The binder covers a patch of beta strands on RPAC2, together with neighbouring loops and the edge of a helix. This insect protein is a subunit shared by RNA polymerases I and III, and the binder is a nanobody.

Target sequence: MGALAEVAGDENNGEGSRTFVFQDEGHTLGNALKTIISRYPDVDFCGYTIPHPTENKLHFRIQSSQGRAIDILKRGLEDLEKICDHTIDTFEKEVKQFKVPVT

Starting nanobody: QLQLVETGGGLVKPGGSLRLSCVVSGFTDNFFWLAWVRQAPGKELEWVSWIDWKEGDQYYEDSVKGRFTISTDNAKNTLYLQMSSLKPEDTAVYYCARLPFGYPGYDYWGQGTQVTVSS

This is the structural model for those sequences.
């Protein structure tokens, strides 16, 4: 049951640049979300780190001069969901294609 | 060029206290973590504590919780480790190291400072 916590923003871009902490998450979410968000044209920097090797706390940073970091994060999570839904749909179609024909 | 320089090591009796310093210079952005890492003679590296340079979030290994305190003074570009209730098992070379966002692993290391806890 992961929790999201926002760390304080930068003094000179308080809502456009934020670090978020995801509880009970690791490199799987970090890499996927970084890959998605890094491609957005309104994002200047996106990266993550997991400082403590045995703690599952993902520190995820977004920097943008064109929008709010929280809105960018929400868009990234929504796009990740779409990718997962598409992957599931594709998998289910392939499974149906392998049904053994009835004589 | 980013540089990390540790000072403050020395010989201290069990139960004593010591404060380590790591002066950080040459950084171009403020968004990274710093860690204290130690290595006892003949042993593997052991992480001790971590802090976000800008935001101040911090973590500790269980073996040092309640005894060590990590902190920063950004006006002096300095990372600290306040060590209390020192034990002979804390004897090691202590390093500071930087963990950036965006790349895995620690990209800059100090040269280390020796801490010896002995009667």
């Amino acid at each position: 049951m992961g929790a999201l916590a926002e760390v304080a923003g930068d003094e000179n871009n308080g809502e456009g640049s934020r670090t978020f902490v995801f509880q009970d998450e690791g490199h799987t979410l970090g890499n996927a979300l970084k890959t998605i968000i890094s491609r957005y044209p309104d994002v200047d920097f996106c990266g993550y780190t997991i400082p403590h090797p045995t703690e599952n706390k993902l520190h995820f940073r977004i920097q943008s001069s064109q929008g709010r970091a929280i809105d960018i994060l929400k868009r990234g999570l929504e796009d990740l969901e779409k990718i997962c839904d598409h992957t599931i749909d594709t998998f289910e179609k392939e499974v149906k294609q392998f049904k053994v024909p009835v004589t | 060029q980013l540089q990390l320089v540790e000072t403050g090591g020395g010989l201290v009796k069990p139960g004593g206290s010591l404060r380590l310093s790591c002066v950080v210079s040459g950084f171009t952005d403020n968004f990274f973590w710093l860690a204290w890492v130690r290595q006892a003679p003949g042993k593997e590296l052991e992480w001790v504590s971590w802090i976000d340079w800008k935001e101040g979030d911090q973590y500790y290994e269980d073996s040092v919780k309640g005894r060590f305190t990590i902190s920063t003074d950004n006006a002096k570009n300095t990372l600290y480790l306040q060590m209390s209730s020192l034990k002979p098992e804390d004897t090691a070379v202590y390093y500071c190291a930087r963990l950036p966002f965006g790349y895995p692993g620690y990209d800059y290391w100090g040269q280390g400072t020796q801490v010896t806890v002995s009667s």

Every structure and binding outcome here is a model's prediction, with nothing measured. Residues are numbered sequentially along each chain, without an antibody numbering scheme. Each mutation is made in the best design so far, called the working design, and judged against it.

Q: The binder's K54 sits in CDR2, the second binding loop. What does K54L do?

A: It comes out behind in the prediction. Lysine forms a salt bridge with target D10, which uncharged leucine cannot make. That loss is the likely cause, though the mutant's placement is uncertain.

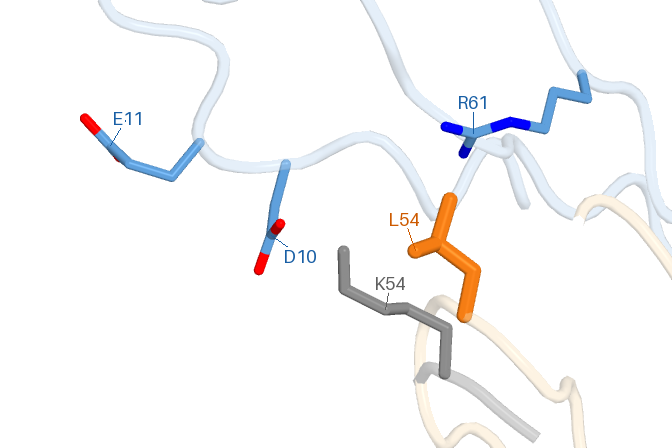
K54L with target D10, E11 and R61, showing the old side chain in gray, the new in orange and target residues in blue. Each close-up shows one of several predicted models, with close polar atoms joined by dashes; a bond that most other predictions lack is treated as absent in the text.

Q: How does Y59E, also in CDR2, fare?

A: The prediction puts it far behind. The binder's tyrosine lies against target P51, H52, E55, K57 and H59, and hydrogen bonds to that last histidine. No reliable pose emerges with glutamate, which removes the ring and may be repelled by target E55.

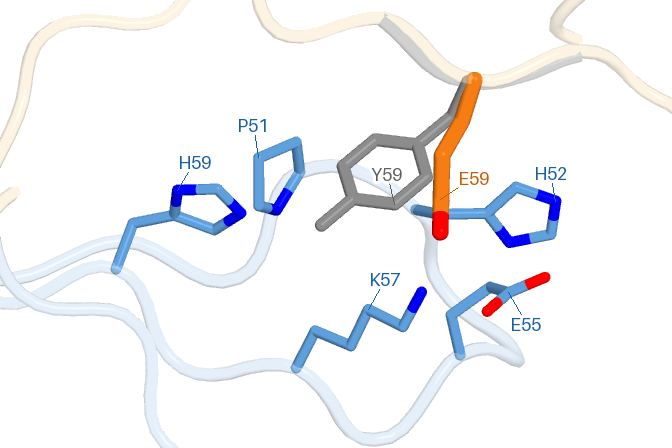
Y59E laid onto the earlier design's pose, with target P51, H52, E55, K57 and H59.

Q: What happens with F101S in CDR3?

A: This design falls far behind. The phenylalanine rests across the target's strands, touching T19, F45, G47, Y48, T49, H59 and R61. The model cannot place the mutant with confidence, but small, polar serine would presumably leave much of that surface uncovered.

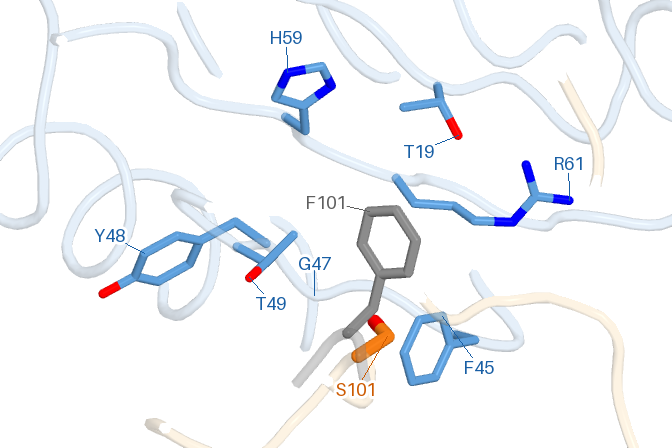
F101S overlaid on the earlier pose, among target T19, F45, Y48, T49 and R61.

Q: Where does E55D, in the binder's CDR2, land?

A: Behind the working design. The binder's glutamate lies near target D10, another negative charge, and aspartate keeps that charge on a shorter side chain. With no dependable pose for the mutant, the contacts do not explain the drop.

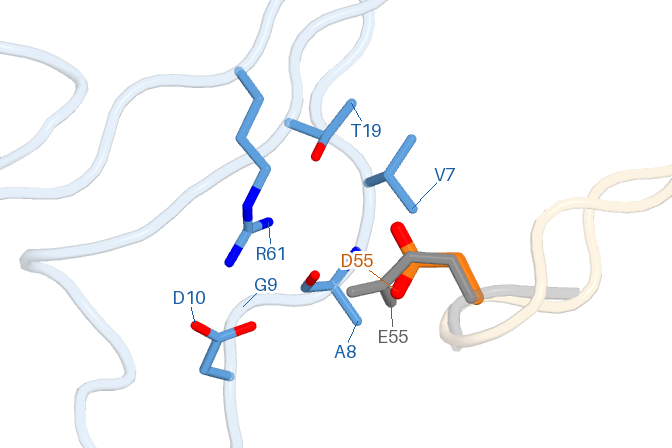
E55D set on the earlier pose, near target D10, T19 and R61.

Q: What comes of G102P in CDR3?

A: It ends up far behind in the prediction. The glycine backbone hydrogen bonds to target K34 and to the backbone of target Y48. Proline lacks an amide hydrogen and restricts the chain, so it probably disrupts this arrangement, although its own contacts are unresolved.

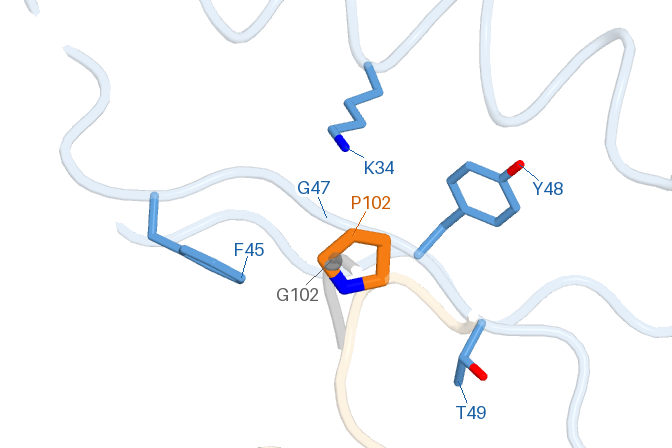
G102P placed on the earlier pose, beside target K34, G47 and Y48.

Q: How does the CDR2 mutation D57M compare?

A: It comes out about level and is not kept. Aspartate only grazes target V21 and H59, whereas methionine settles against both. A greasy side chain suits a valine neighbour, yet the added contact brings no clear predicted benefit.

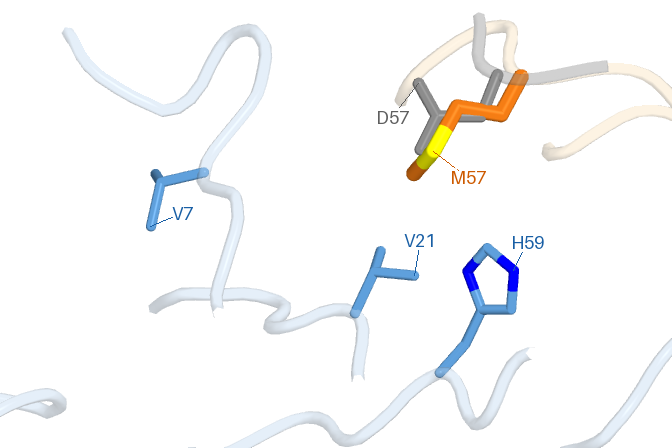
D57M with target V7, V21 and H59.

Q: What does G102V do in CDR3?

A: The design lands far behind, with no trustworthy pose to show whether glycine's bonds to target K34 and Y48 survive. Valine has the amide hydrogen that proline lacks, so the shared problem may be bulk, or a backbone shape that only glycine adopts easily.

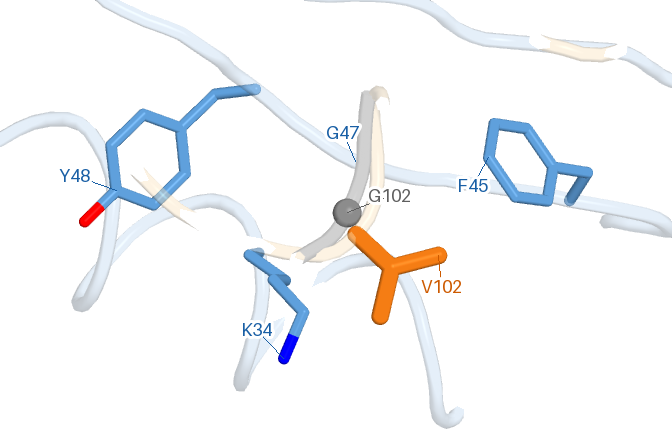
G102V with target K34, F45, G47 and Y48.

Q: And Y59D in CDR2?

A: Far behind, in the prediction. As with glutamate, the binder's position is uncertain. A short acid seems a poor substitute for a ring that spans target P51, H52 and H59, especially with target E55 nearby.

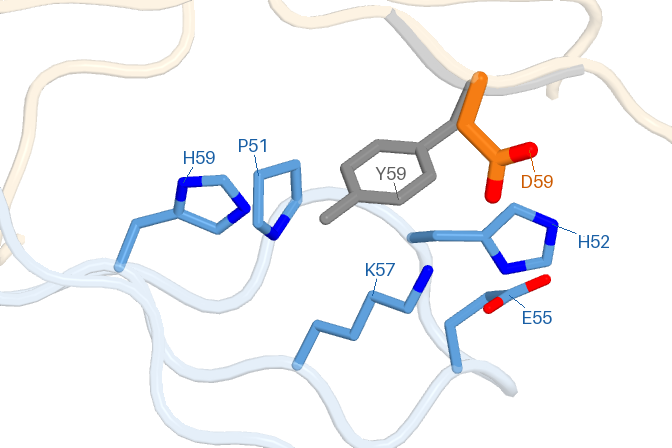
Y59D laid over the earlier pose, with target P51, H52, E55, K57 and H59.

Q: What about a positive charge there, with Y59R?

A: This also comes out far behind, and the model finds no convincing placement. Arginine could in principle pair with target E55. Since both charges fare badly, losing tyrosine's fit and hydrogen bond probably matters more than the sign of the charge.

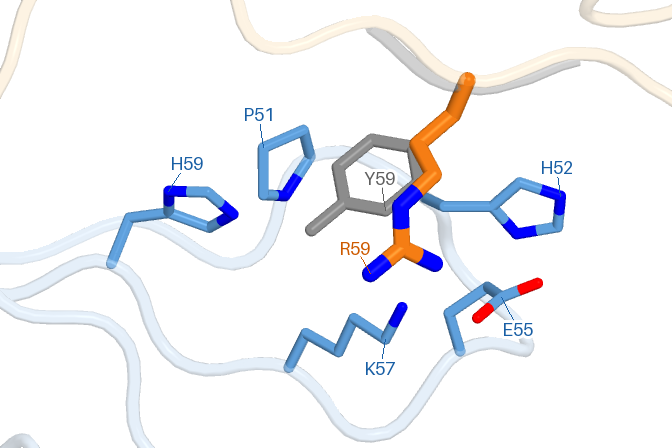
Y59R superimposed on the earlier pose, with target P51, H52, E55, K57 and H59.

Q: How does F31N, in CDR1, fare?

A: It comes out far ahead in the prediction and becomes the working design. Phenylalanine simply leans on target R61, while asparagine hydrogen bonds to target R61 and Q63 and touches F45. Other binder residues also engage R61: N30 through a backbone hydrogen bond, D52 through a salt bridge and K54 through packing. The smaller, polar side chain appears to suit this polar patch and let its neighbours reach the arginine.

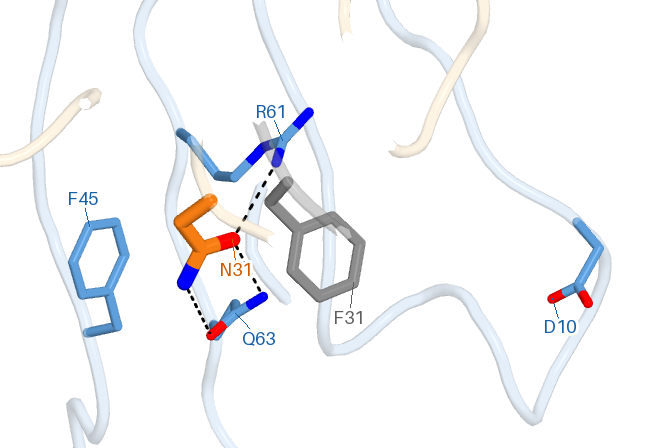
F31N with target D10, F45, R61 and Q63.

Q: With N31 in place, what does Y59T do in CDR2?

A: It falls behind the new working design. Of tyrosine's broad packing, threonine retains only the contact with target H52, and it hydrogen bonds to target E55 instead of H59. Binder Y60 adds a backbone hydrogen bond to target H52. These bonds seem to compensate only partly for the ring.

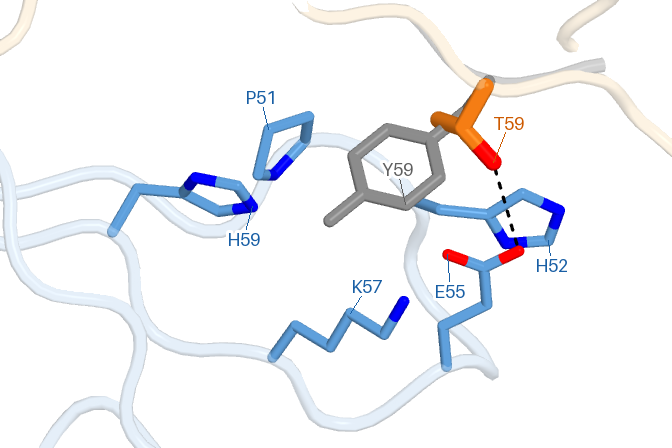
Y59T with target P51, H52, E55, K57 and H59.

Q: How does Y59R do in the design carrying N31?

A: The prediction leaves it far behind. Arginine forms a salt bridge with target E55, but sits near the positive target K57 and gives up tyrosine's contacts. At target R61, binder E55 gains a contact while N30 and K54 lose theirs. The salt bridge apparently cannot pay for all this.

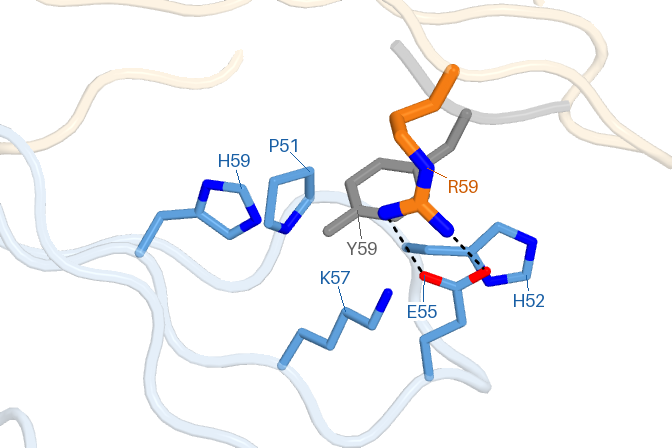
Y59R with target P51, H52, E55, K57 and H59.

Q: What follows from W33M in CDR1?

A: This design comes out far behind. Tryptophan touches target P51 and H59, and methionine reaches only P51. Binder W47 picks up target P53, but binder Y59 loses P51 and H52, and K54 loses target R61. The large ring may help hold its neighbours in position.

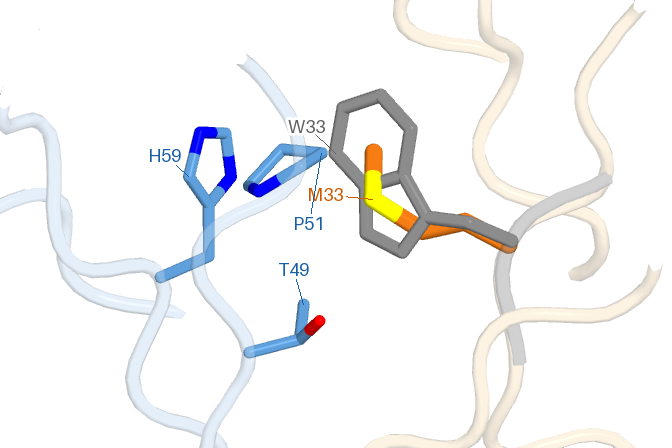
W33M with target T49, P51 and H59.

Q: Y59F removes the hydroxyl from the CDR2 tyrosine. What is the result?

A: It trails far behind in the prediction. Phenylalanine still meets target P51 and H59, but loses the hydrogen bond and the contacts with target H52, E55 and K57. Binder N30 also loses its bond to target R61. The hydroxyl therefore looks important, which fits the milder setback with threonine, another hydroxyl bearer.

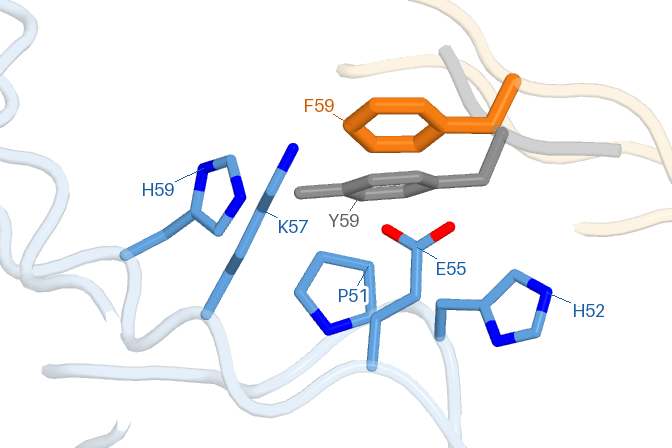
Y59F with target P51, H52, E55, K57 and H59.

Q: Where does L99D, in CDR3, leave the design?

A: Far behind. Leucine nestles against target T49 and P51. The mutant has no reliable pose, but burying a charge against that largely nonpolar spot would be expected to weaken binding.

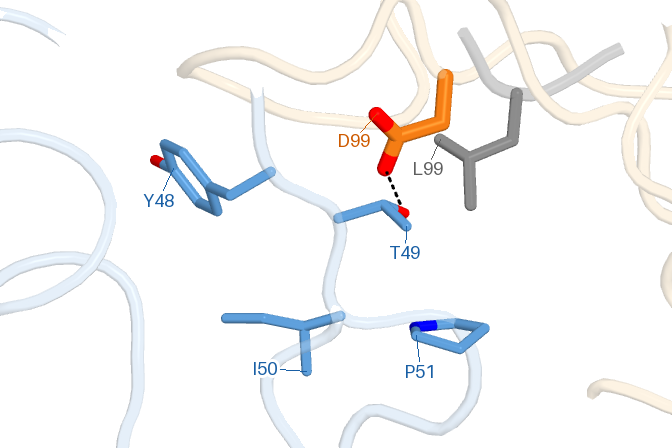
L99D with target Y48, T49, I50 and P51.

Q: How does W33L in CDR1 compare?

A: The model places it far behind. Leucine keeps target P51 and adds T49 but, like methionine, misses H59. Binder Y106 gains a hydrogen bond to the P51 backbone, while binder W50 loses target P53, and N30 and K54 lose target R61. Hydrophobic character without tryptophan's reach seems insufficient.

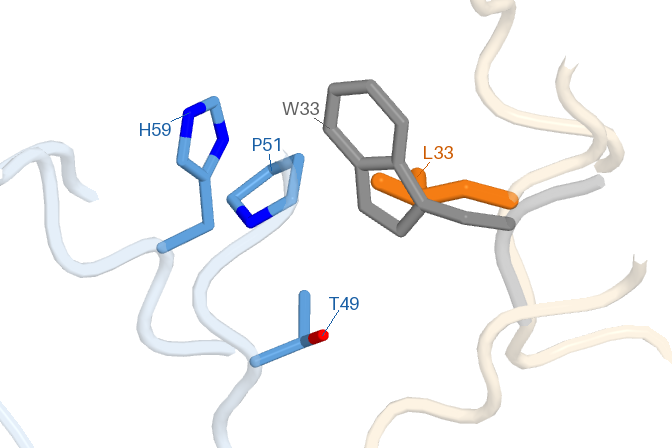
W33L with target T49, P51 and H59.

Q: What does W50V do in CDR2?

A: It comes out ahead in the prediction and is kept. Tryptophan contacts target P51, H52 and P53 and hydrogen bonds to the P51 backbone, whereas valine touches only P51. However, the binder's framework residue W47 now lies against H52 and P53, while binder Y59 loses contact with target E55. The smaller side chain plausibly lets the target loop settle onto W47.

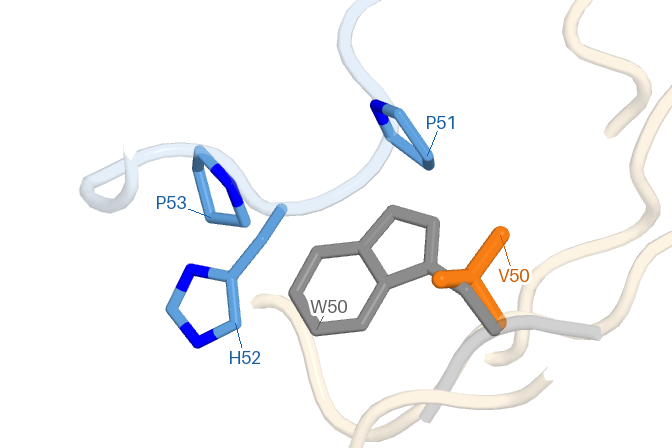
W50V with target P51, H52 and P53.

The best design overall carries F31N and W50V. It comes out far ahead of the start, with a confidently predicted interface.

Final sequence: QLQLVETGGGLVKPGGSLRLSCVVSGFTDNNFWLAWVRQAPGKELEWVSVIDWKEGDQYYEDSVKGRFTISTDNAKNTLYLQMSSLKPEDTAVYYCARLPFGYPGYDYWGQGTQVTVSS

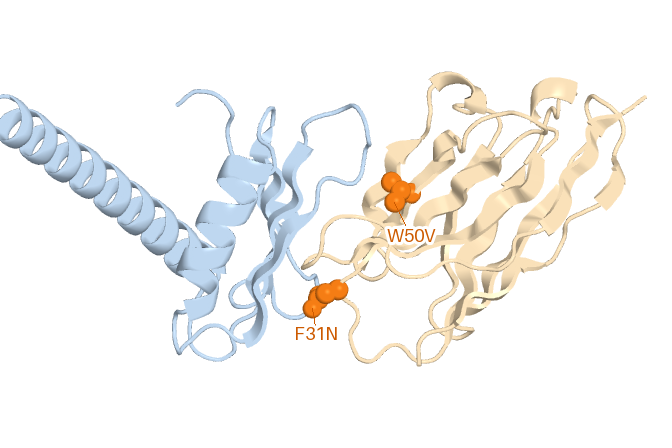
The final complex, with the target in pale blue, the binder in pale orange and the side chains changed by F31N and W50V as orange spheres.

On this target, the predictions favor polar partners around R61. Binder N31 hydrogen bonds to target R61 and Q63, binder D52 and E55 form salt bridges with R61, and binder K54 pairs with target D10. Across the strands and the P51 loop, they favor aromatic and nonpolar cover from the binder: F101 on the strands, W33 spanning target P51 and H59, L99 against P51, and Y59 with both ring and hydroxyl. At binder position 50, valine is preferred to tryptophan, with W47 covering target H52 and P53.

The predictions argue against putting a charge at binder position 59 or 99, shrinking W33 or F101, shortening binder E55, removing the charge of K54, or replacing G102 with proline or valine. Extra contact alone, as with D57M, need not help, so each side chain is best judged together with what its neighbours gain or lose.